The target was an XRE family transcriptional regulator from Eubacteriales: MKAKYIGERITELRLKMEVSEYQMSYDLGHNKNYIRAITSGRSLPSVTGLFDIIDYFGLTPSEFFDTDYWNDMSEDL

The starting binder was a nanobody, numbered here sequentially along its chain: QVQLVESGGGLVQAGGSLRLSCAASGSTISDLVTGWYRQAPGKQRELVAAIFRSGRINYADSVKGRFTLSRDNAKNTVYLQMNSLKPEDTAVYYCNVNRLYFYWGQGTQVTVSS

Computed backbone of the complex, before any changes:
């Protein structure tokens, strides 16, 4: 569930920026399939990789996670 | 509002050097991914180099070892030192920052003659 959030949040923000998964992977300095592997759920980024992705969107870590979807998962504890 | 002003472009012979500058206002560039893209006539805009908040720099393969990206946080400015220039480096060079959108300067022309 939390890993799925990362892929879905990346997709949401990427579409808002109008950048392809292919181009975003190269902009980050990775192979062309890097973002697709994360968004499809086949892999997770490293901690440093996740921060580079958040930085790529020009967000803070708190802004990346401060959504109704993420916050609602926390309330189910 | 982010504003980006590029300078330093021009005409240079192959093997020469140029230094591009991008002065930013309306944002602190050390907080953002900042860098350079280029677009040659009839081609798509492509990454040249970007510096991340951590200081990690990503260079396009075609420029590695020839171009150097640096950041002066006190002046809120990024620089692209371009050495060993080739005719295929001819393009309009755009400074860029990201904040939920790509923000671009107006561009500076670099022309490398053989």
């Amino acid at each position: 569930m939390k890993a799925k959030y990362i892929g879905e949040r990346i997709t949401e923000l990427r579409l808002k920026m109008e950048v392809s998964e292919y181009q975003m992977s190269y902009d980050l300095g990775h192979n062309k399939n890097y973002i697709r592997a994360i968004t499809s759920g086949r892999s997770l980024p490293s901690v440093t990789g996740l921060f580079d992705i958040i930085d790529y969107f020009g967000l803070t870590p708190s802004e990346f996670f401060d959504t109704d979807y993420w916050n609602d998962m926390s309330e189910d504890l | 509002q982010v504003q980006l002003v590029e300078s330093g472009g021009g005409l240079v012979q192959a093997g020469g050097s140029l230094r591009l500058s991008c002065a930013a206002s309306g944002s602190t560039i050390s907080d953002l991914v900042t860098g350079w893209y280029r677009q040659a006539p009839g081609k798509q805009r492509e990454l040249v180099a970007a510096i991340f908040r951590s200081g990690r720099i990503n260079y396009a393969d075609s420029v590695k070892g020839r171009f150097t990206l640096s950041r002066d946080n006190a002046k809120n400015t990024v620089y692209l030192q371009m050495n060993s220039l080739k005719p295929e480096d001819t393009a309009v060079y755009y400074c860029n920052v990201n904040r939920l959108y790509f923000y671009w300067g107006q561009g500076t022309q670099v022309t490398v003659s053989s």

The site was largely helical, mixing acidic residues (D27, D52, D55) with hydrophobic ones (M17, V19, L28, Y56, L59). The binder's CDR2 lay against target residues 26–29, D52 and D55, CDR1 touched D55, and CDR3 reached M17, V19, residues 56–59 and E63. Framework residues Y37 and L47 met target D27. All structures and effects here came from a prediction model, and real binding may differ.

The first step was N58Y+Y101D. Binder N58 had hydrogen-bonded to the backbone of target Y26 and D27 and rested on G29, while Y101 had grazed target K16 and M17. The variant was expected to bind far more weakly than the starting design. No reliable pose emerged, perhaps because tyrosine could not reproduce asparagine's close backbone bonds. The start remained the working design.

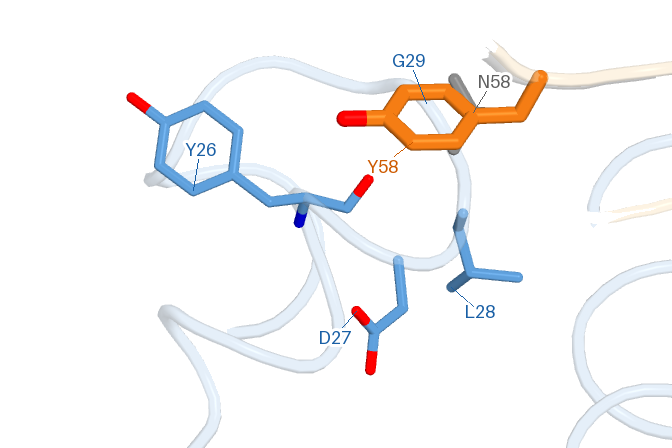
N58Y overlaid on the earlier pose beside target Y26–G29, with the old side chain gray, the new orange and the target blue. Dashes in these pictures mark polar contacts in a single prediction; the text goes by what most predictions agree on, which may be fewer bonds.

In L32S+L100F, binder L32 had only brushed target G58, whereas L100 had bonded backbone to backbone with target F57 and packed against L59. The swap gave a much weaker predicted binder and was dropped. F100 kept those contacts and reached target E63, but S32 had no steady partner and binder R99 stopped packing against target G58. The ring may have displaced its neighbor.

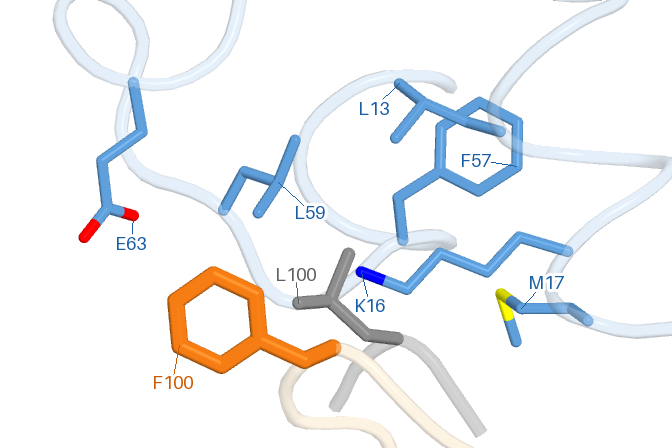
L100F near target F57, L59 and E63.

Next came S54T+N98R. Binder S54 had skimmed target D52, and N98 had lain against target M17 while hydrogen-bonding to the Y56 backbone. In the model, the variant seemed to bind far less strongly than the working design. It could not be placed confidently and was discarded. Position 98 plausibly lacked room for a long, charged side chain.

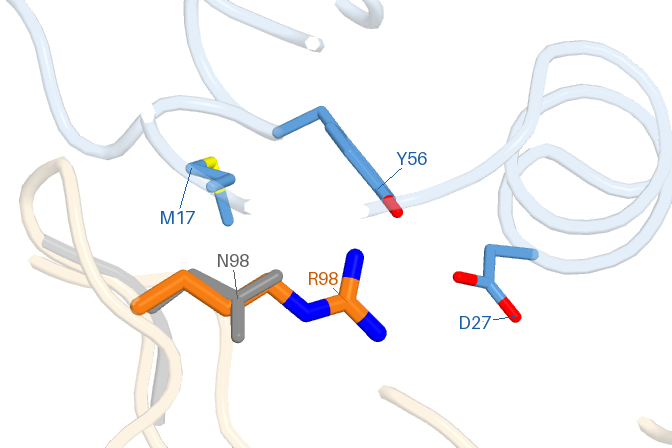
N98R beside target M17, D27 and Y56.

F52S+R99H replaced a ring that had covered target L28 and D52, and an arginine that had engaged target G58 and formed a salt bridge with E63. Predicted affinity turned out far lower, and neither mutation was kept. With no dependable pose, lost packing and lost charge pairing both remained possible causes.

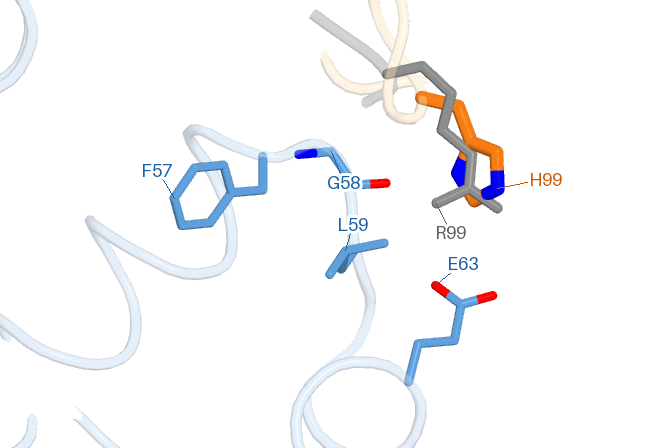
R99H near target G58 and E63.

R99K+L100H altered that same arginine and the leucine lying along target F57 and L59. The variant was expected to bind about as tightly as the working design, which stayed in place. K99 merely grazed target F57 and G58, while H100 preserved leucine's contacts. The salt bridge to target E63 was apparently dispensable.

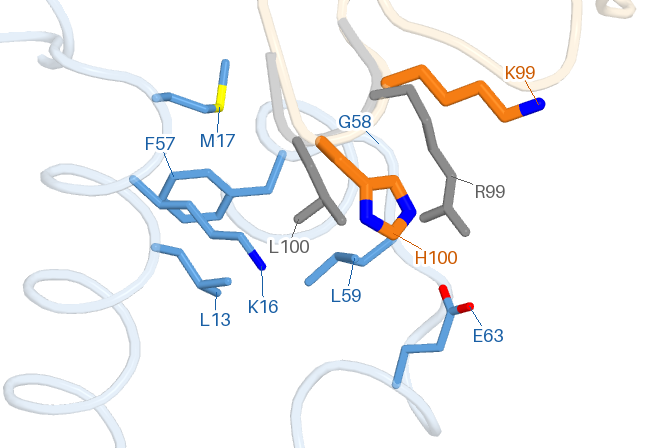
R99K+L100H along target F57, G58, L59 and E63.

N98E changed only the asparagine that had touched target M17 and the Y56 backbone. With glutamate there, the binder ended up far weaker in the prediction and was set aside. No trustworthy pose was found. A carboxylate cannot donate a hydrogen bond as an amide does, and its charge probably suited this acidic site poorly.

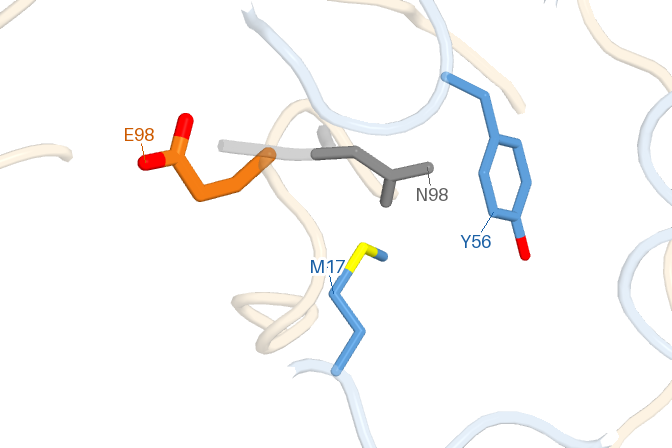
N98E overlaid on the earlier pose beside target M17 and Y56.

N98T+L100Y exchanged the binder's partners for target M17 and Y56 and for target F57 and L59, respectively. The modelled variant appeared to bind much less strongly and was not retained. T98 now lay against target G58, displacing binder R99 as its packing partner, while Y100 bonded to the G58 backbone and touched target E63. CDR3 had apparently slipped out of register.

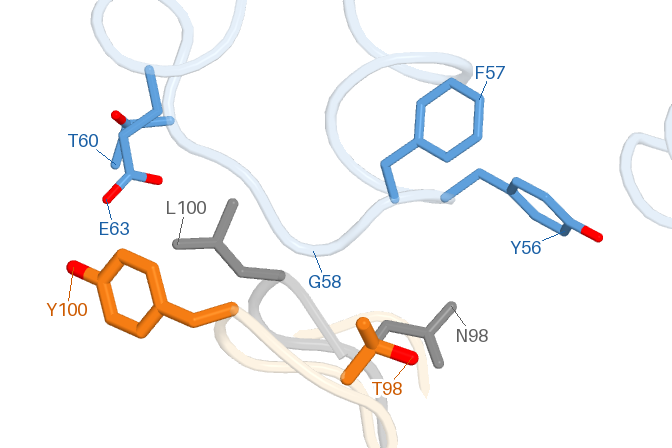
N98T+L100Y near target Y56, F57, G58 and E63, with the old binder overlaid on the new pose.

R53P replaced a CDR2 arginine that had leaned on target D55. Computed affinity came out higher, and the mutation entered the working design. Proline leaned on the same residue, so the contacts did not explain the gain, though its ring may have stiffened the loop in a useful shape.

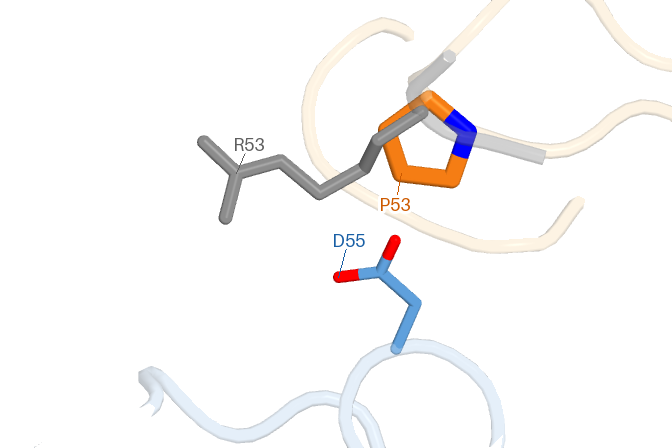
R53P against target D55.

P53H+F102Y changed that proline beside target D55 and the CDR3 ring that had nestled among target M17, V19 and Y56. Far weaker binding was expected, and the pair was left behind. H53 scarcely reached target D55, while Y102 kept target M17 and V19 and hydrogen-bonded to D27 and Y56. The new bonds perhaps failed to repay burying a hydroxyl or losing proline.

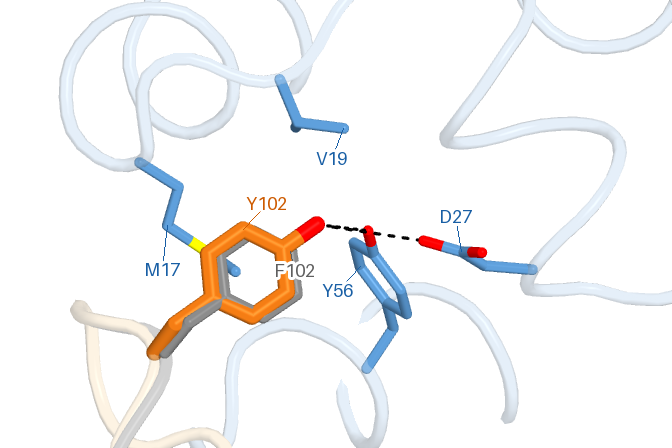
F102Y among target M17, V19, D27 and Y56.

In F52L+N58S, binder F52 had covered target L28 and D52, and N58 had held the target backbone at Y26 and D27. The exchange produced a far weaker predicted binder, so the working design stood. The pose was uncertain, but shortening both side chains plausibly loosened CDR2's grip.

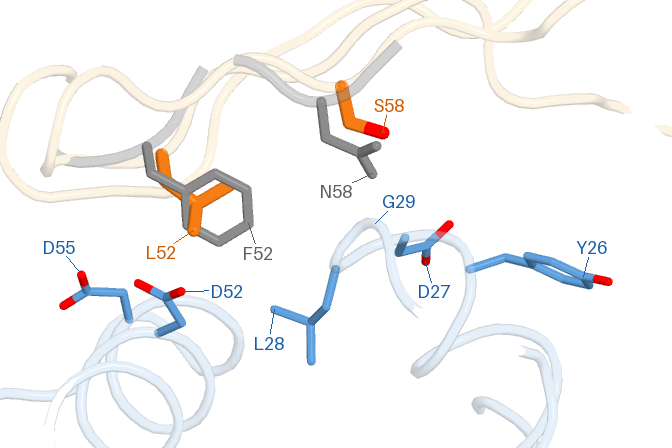
F52L+N58S facing target Y26–G29, D52 and D55.

Y101V+F102R removed adjacent aromatics, the first of which had grazed target M17 while the second had packed against M17, V19 and Y56. The variant seemed, by prediction, to bind more strongly, and became the working design. V101 stayed peripheral, whereas R102 kept target M17 and formed a salt bridge with D27. Binder L32 and V33 gained packing against target G58 and Y56, respectively, and binder N58 left target G29. Charge pairing was a likely contributor, although neither mutation was tested alone.

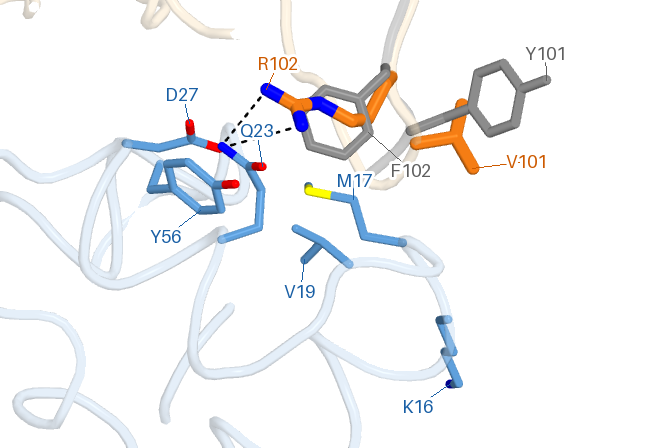
Y101V+F102R near target K16, M17 and D27.

F52L then altered, by itself, the ring over target L28 and D52. Predicted affinity proved lower, and phenylalanine stayed. Leucine touched target D52 but not L28, and binder N58 lost its bond to target D27 while regaining G29. The broader ring probably spanned this surface better.

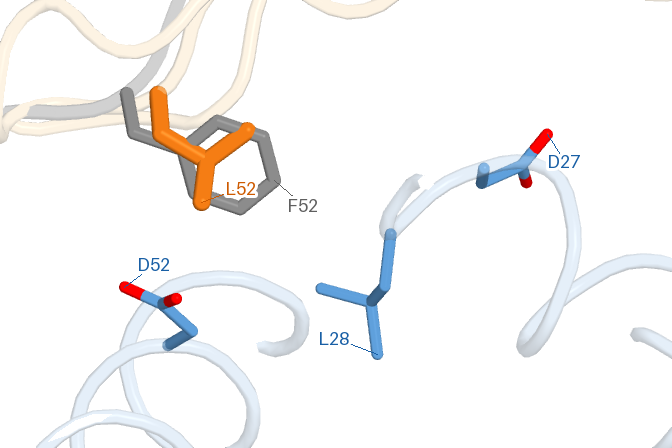
F52L beside target D27, L28 and D52.

In V33Y+L100Q, the CDR1 valine had rested on target D55 and Y56, and the leucine had engaged target F57 and L59. The variant was expected to bind more tightly, and both mutations were carried forward. Y33 hydrogen-bonded to the backbone of target D27 while still packing against Y56, and Q100 reproduced leucine's contacts. Binder L32 stopped packing against target G58. The added bond may have helped, but the credit could not be divided.

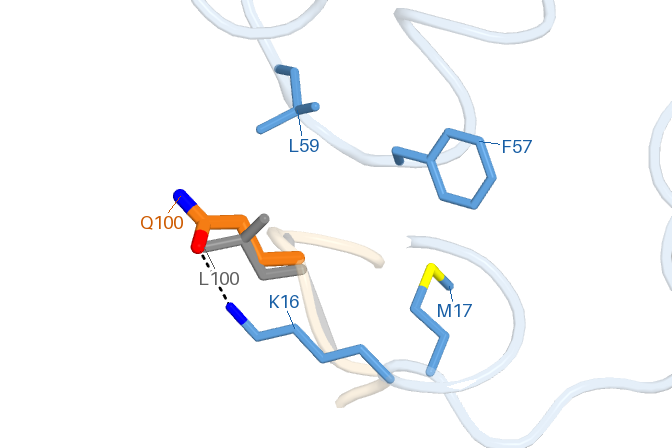
L100Q near target K16, M17, F57 and L59.

L32V+P53L changed residues that had brushed target G58 and rested on target D55, respectively. With these swapped in, the modelled binder ended up weaker and was not adopted. V32 made no lasting contact, and L53 still met target D55. The contacts revealed little, though the result fitted a role for proline's rigidity.

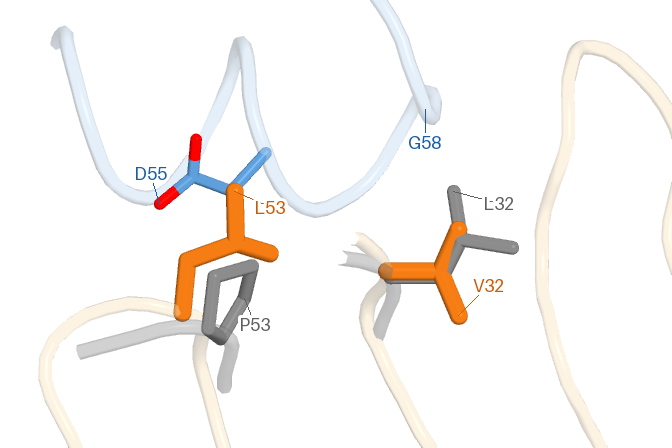
L32V+P53L beside target D55 and G58.

Y33R+R102E replaced the tyrosine at target Y56 and the D27 backbone, and the arginine at target M17 and the D27 carboxylate. The variant appeared in the model to bind less strongly and was dropped. R33 kept tyrosine's contacts, but E102 retained only target M17, which binder N98 lost. Binder L47 and R99 recovered earlier contacts. Putting an acid where a base had paired with target D27 was the likeliest cost.

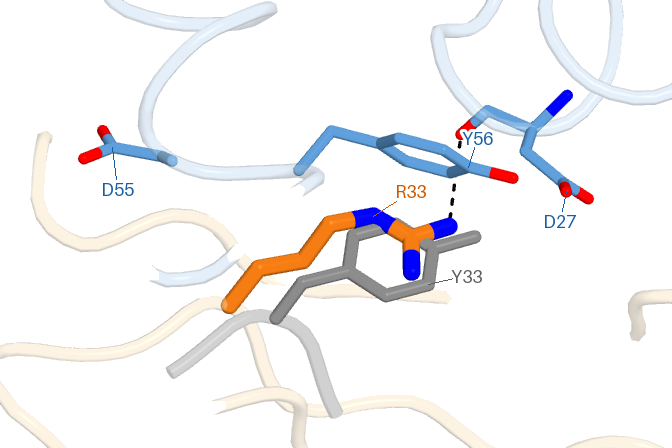
Y33R near target D27, D55 and Y56.

N98Q lengthened the amide that had met target M17 and the Y56 backbone. Computed affinity turned out essentially unchanged, and asparagine was retained. Glutamine preserved those contacts and added packing against target Y56. Given the result with similarly sized glutamate, a neutral amide seemed to matter more than exact length.

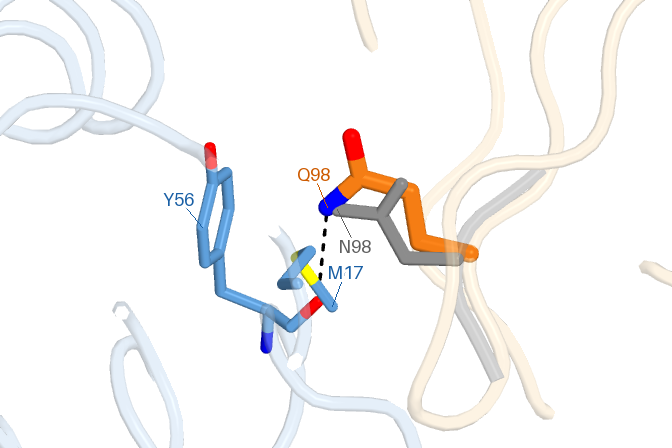
N98Q beside target M17 and Y56.

F52M+N58G revisited the ring on target L28 and D52 and the amide bonded to target Y26 and D27. Weaker binding was expected, leaving the working design as it was. M52 touched target D52 and D55 but missed L28, and the new glycine held nothing steadily. Packing gained by binder Y33 and L47 against target D27 apparently did not compensate.

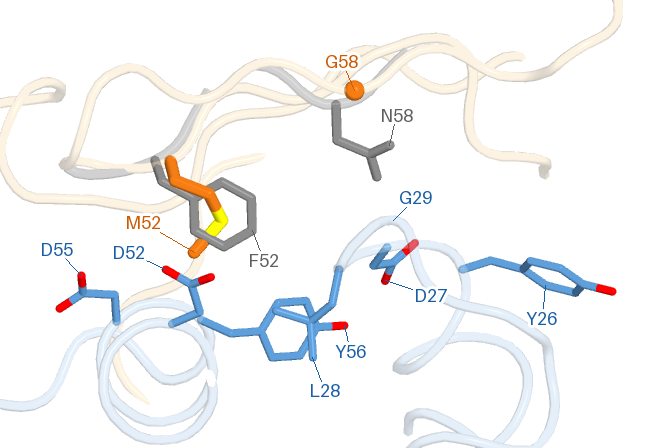
F52M+N58G facing target Y26–G29, D52, D55 and Y56.

The best design, V33Y+R53P+L100Q+Y101V+F102R, had a confidently modelled interface and was predicted to bind far better than the start: QVQLVESGGGLVQAGGSLRLSCAASGSTISDLYTGWYRQAPGKQRELVAAIFPSGRINYADSVKGRFTLSRDNAKNTVYLQMNSLKPEDTAVYYCNVNRQVRYWGQGTQVTVSS

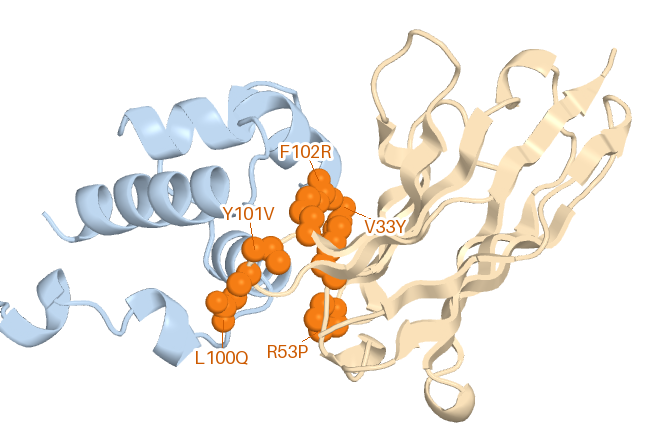
The final complex, with the target pale blue, the binder pale orange and the mutated side chains as orange spheres.

Overall, the predictions favored a binder that surrounded target D27 and satisfied the target's exposed backbone. Binder Y37 and a positive R102 engaged D27, while Y33 and the amide of N58 bonded to its backbone. CDR2 did best with an aromatic F52 reaching target L28 and a proline at 53, alongside R56, never varied, which paired with target D52. CDR3 favored a neutral amide at 98 for the target Y56 backbone, and leucine, histidine or glutamine at 100, with the backbone bond to target F57 intact. The predictions argued against an acid at 98 and a smaller residue at 52. On the less certain evidence of paired mutations, they also disfavored arginine or threonine at 98, phenylalanine or tyrosine at 100, an acid at 102, and replacing N58.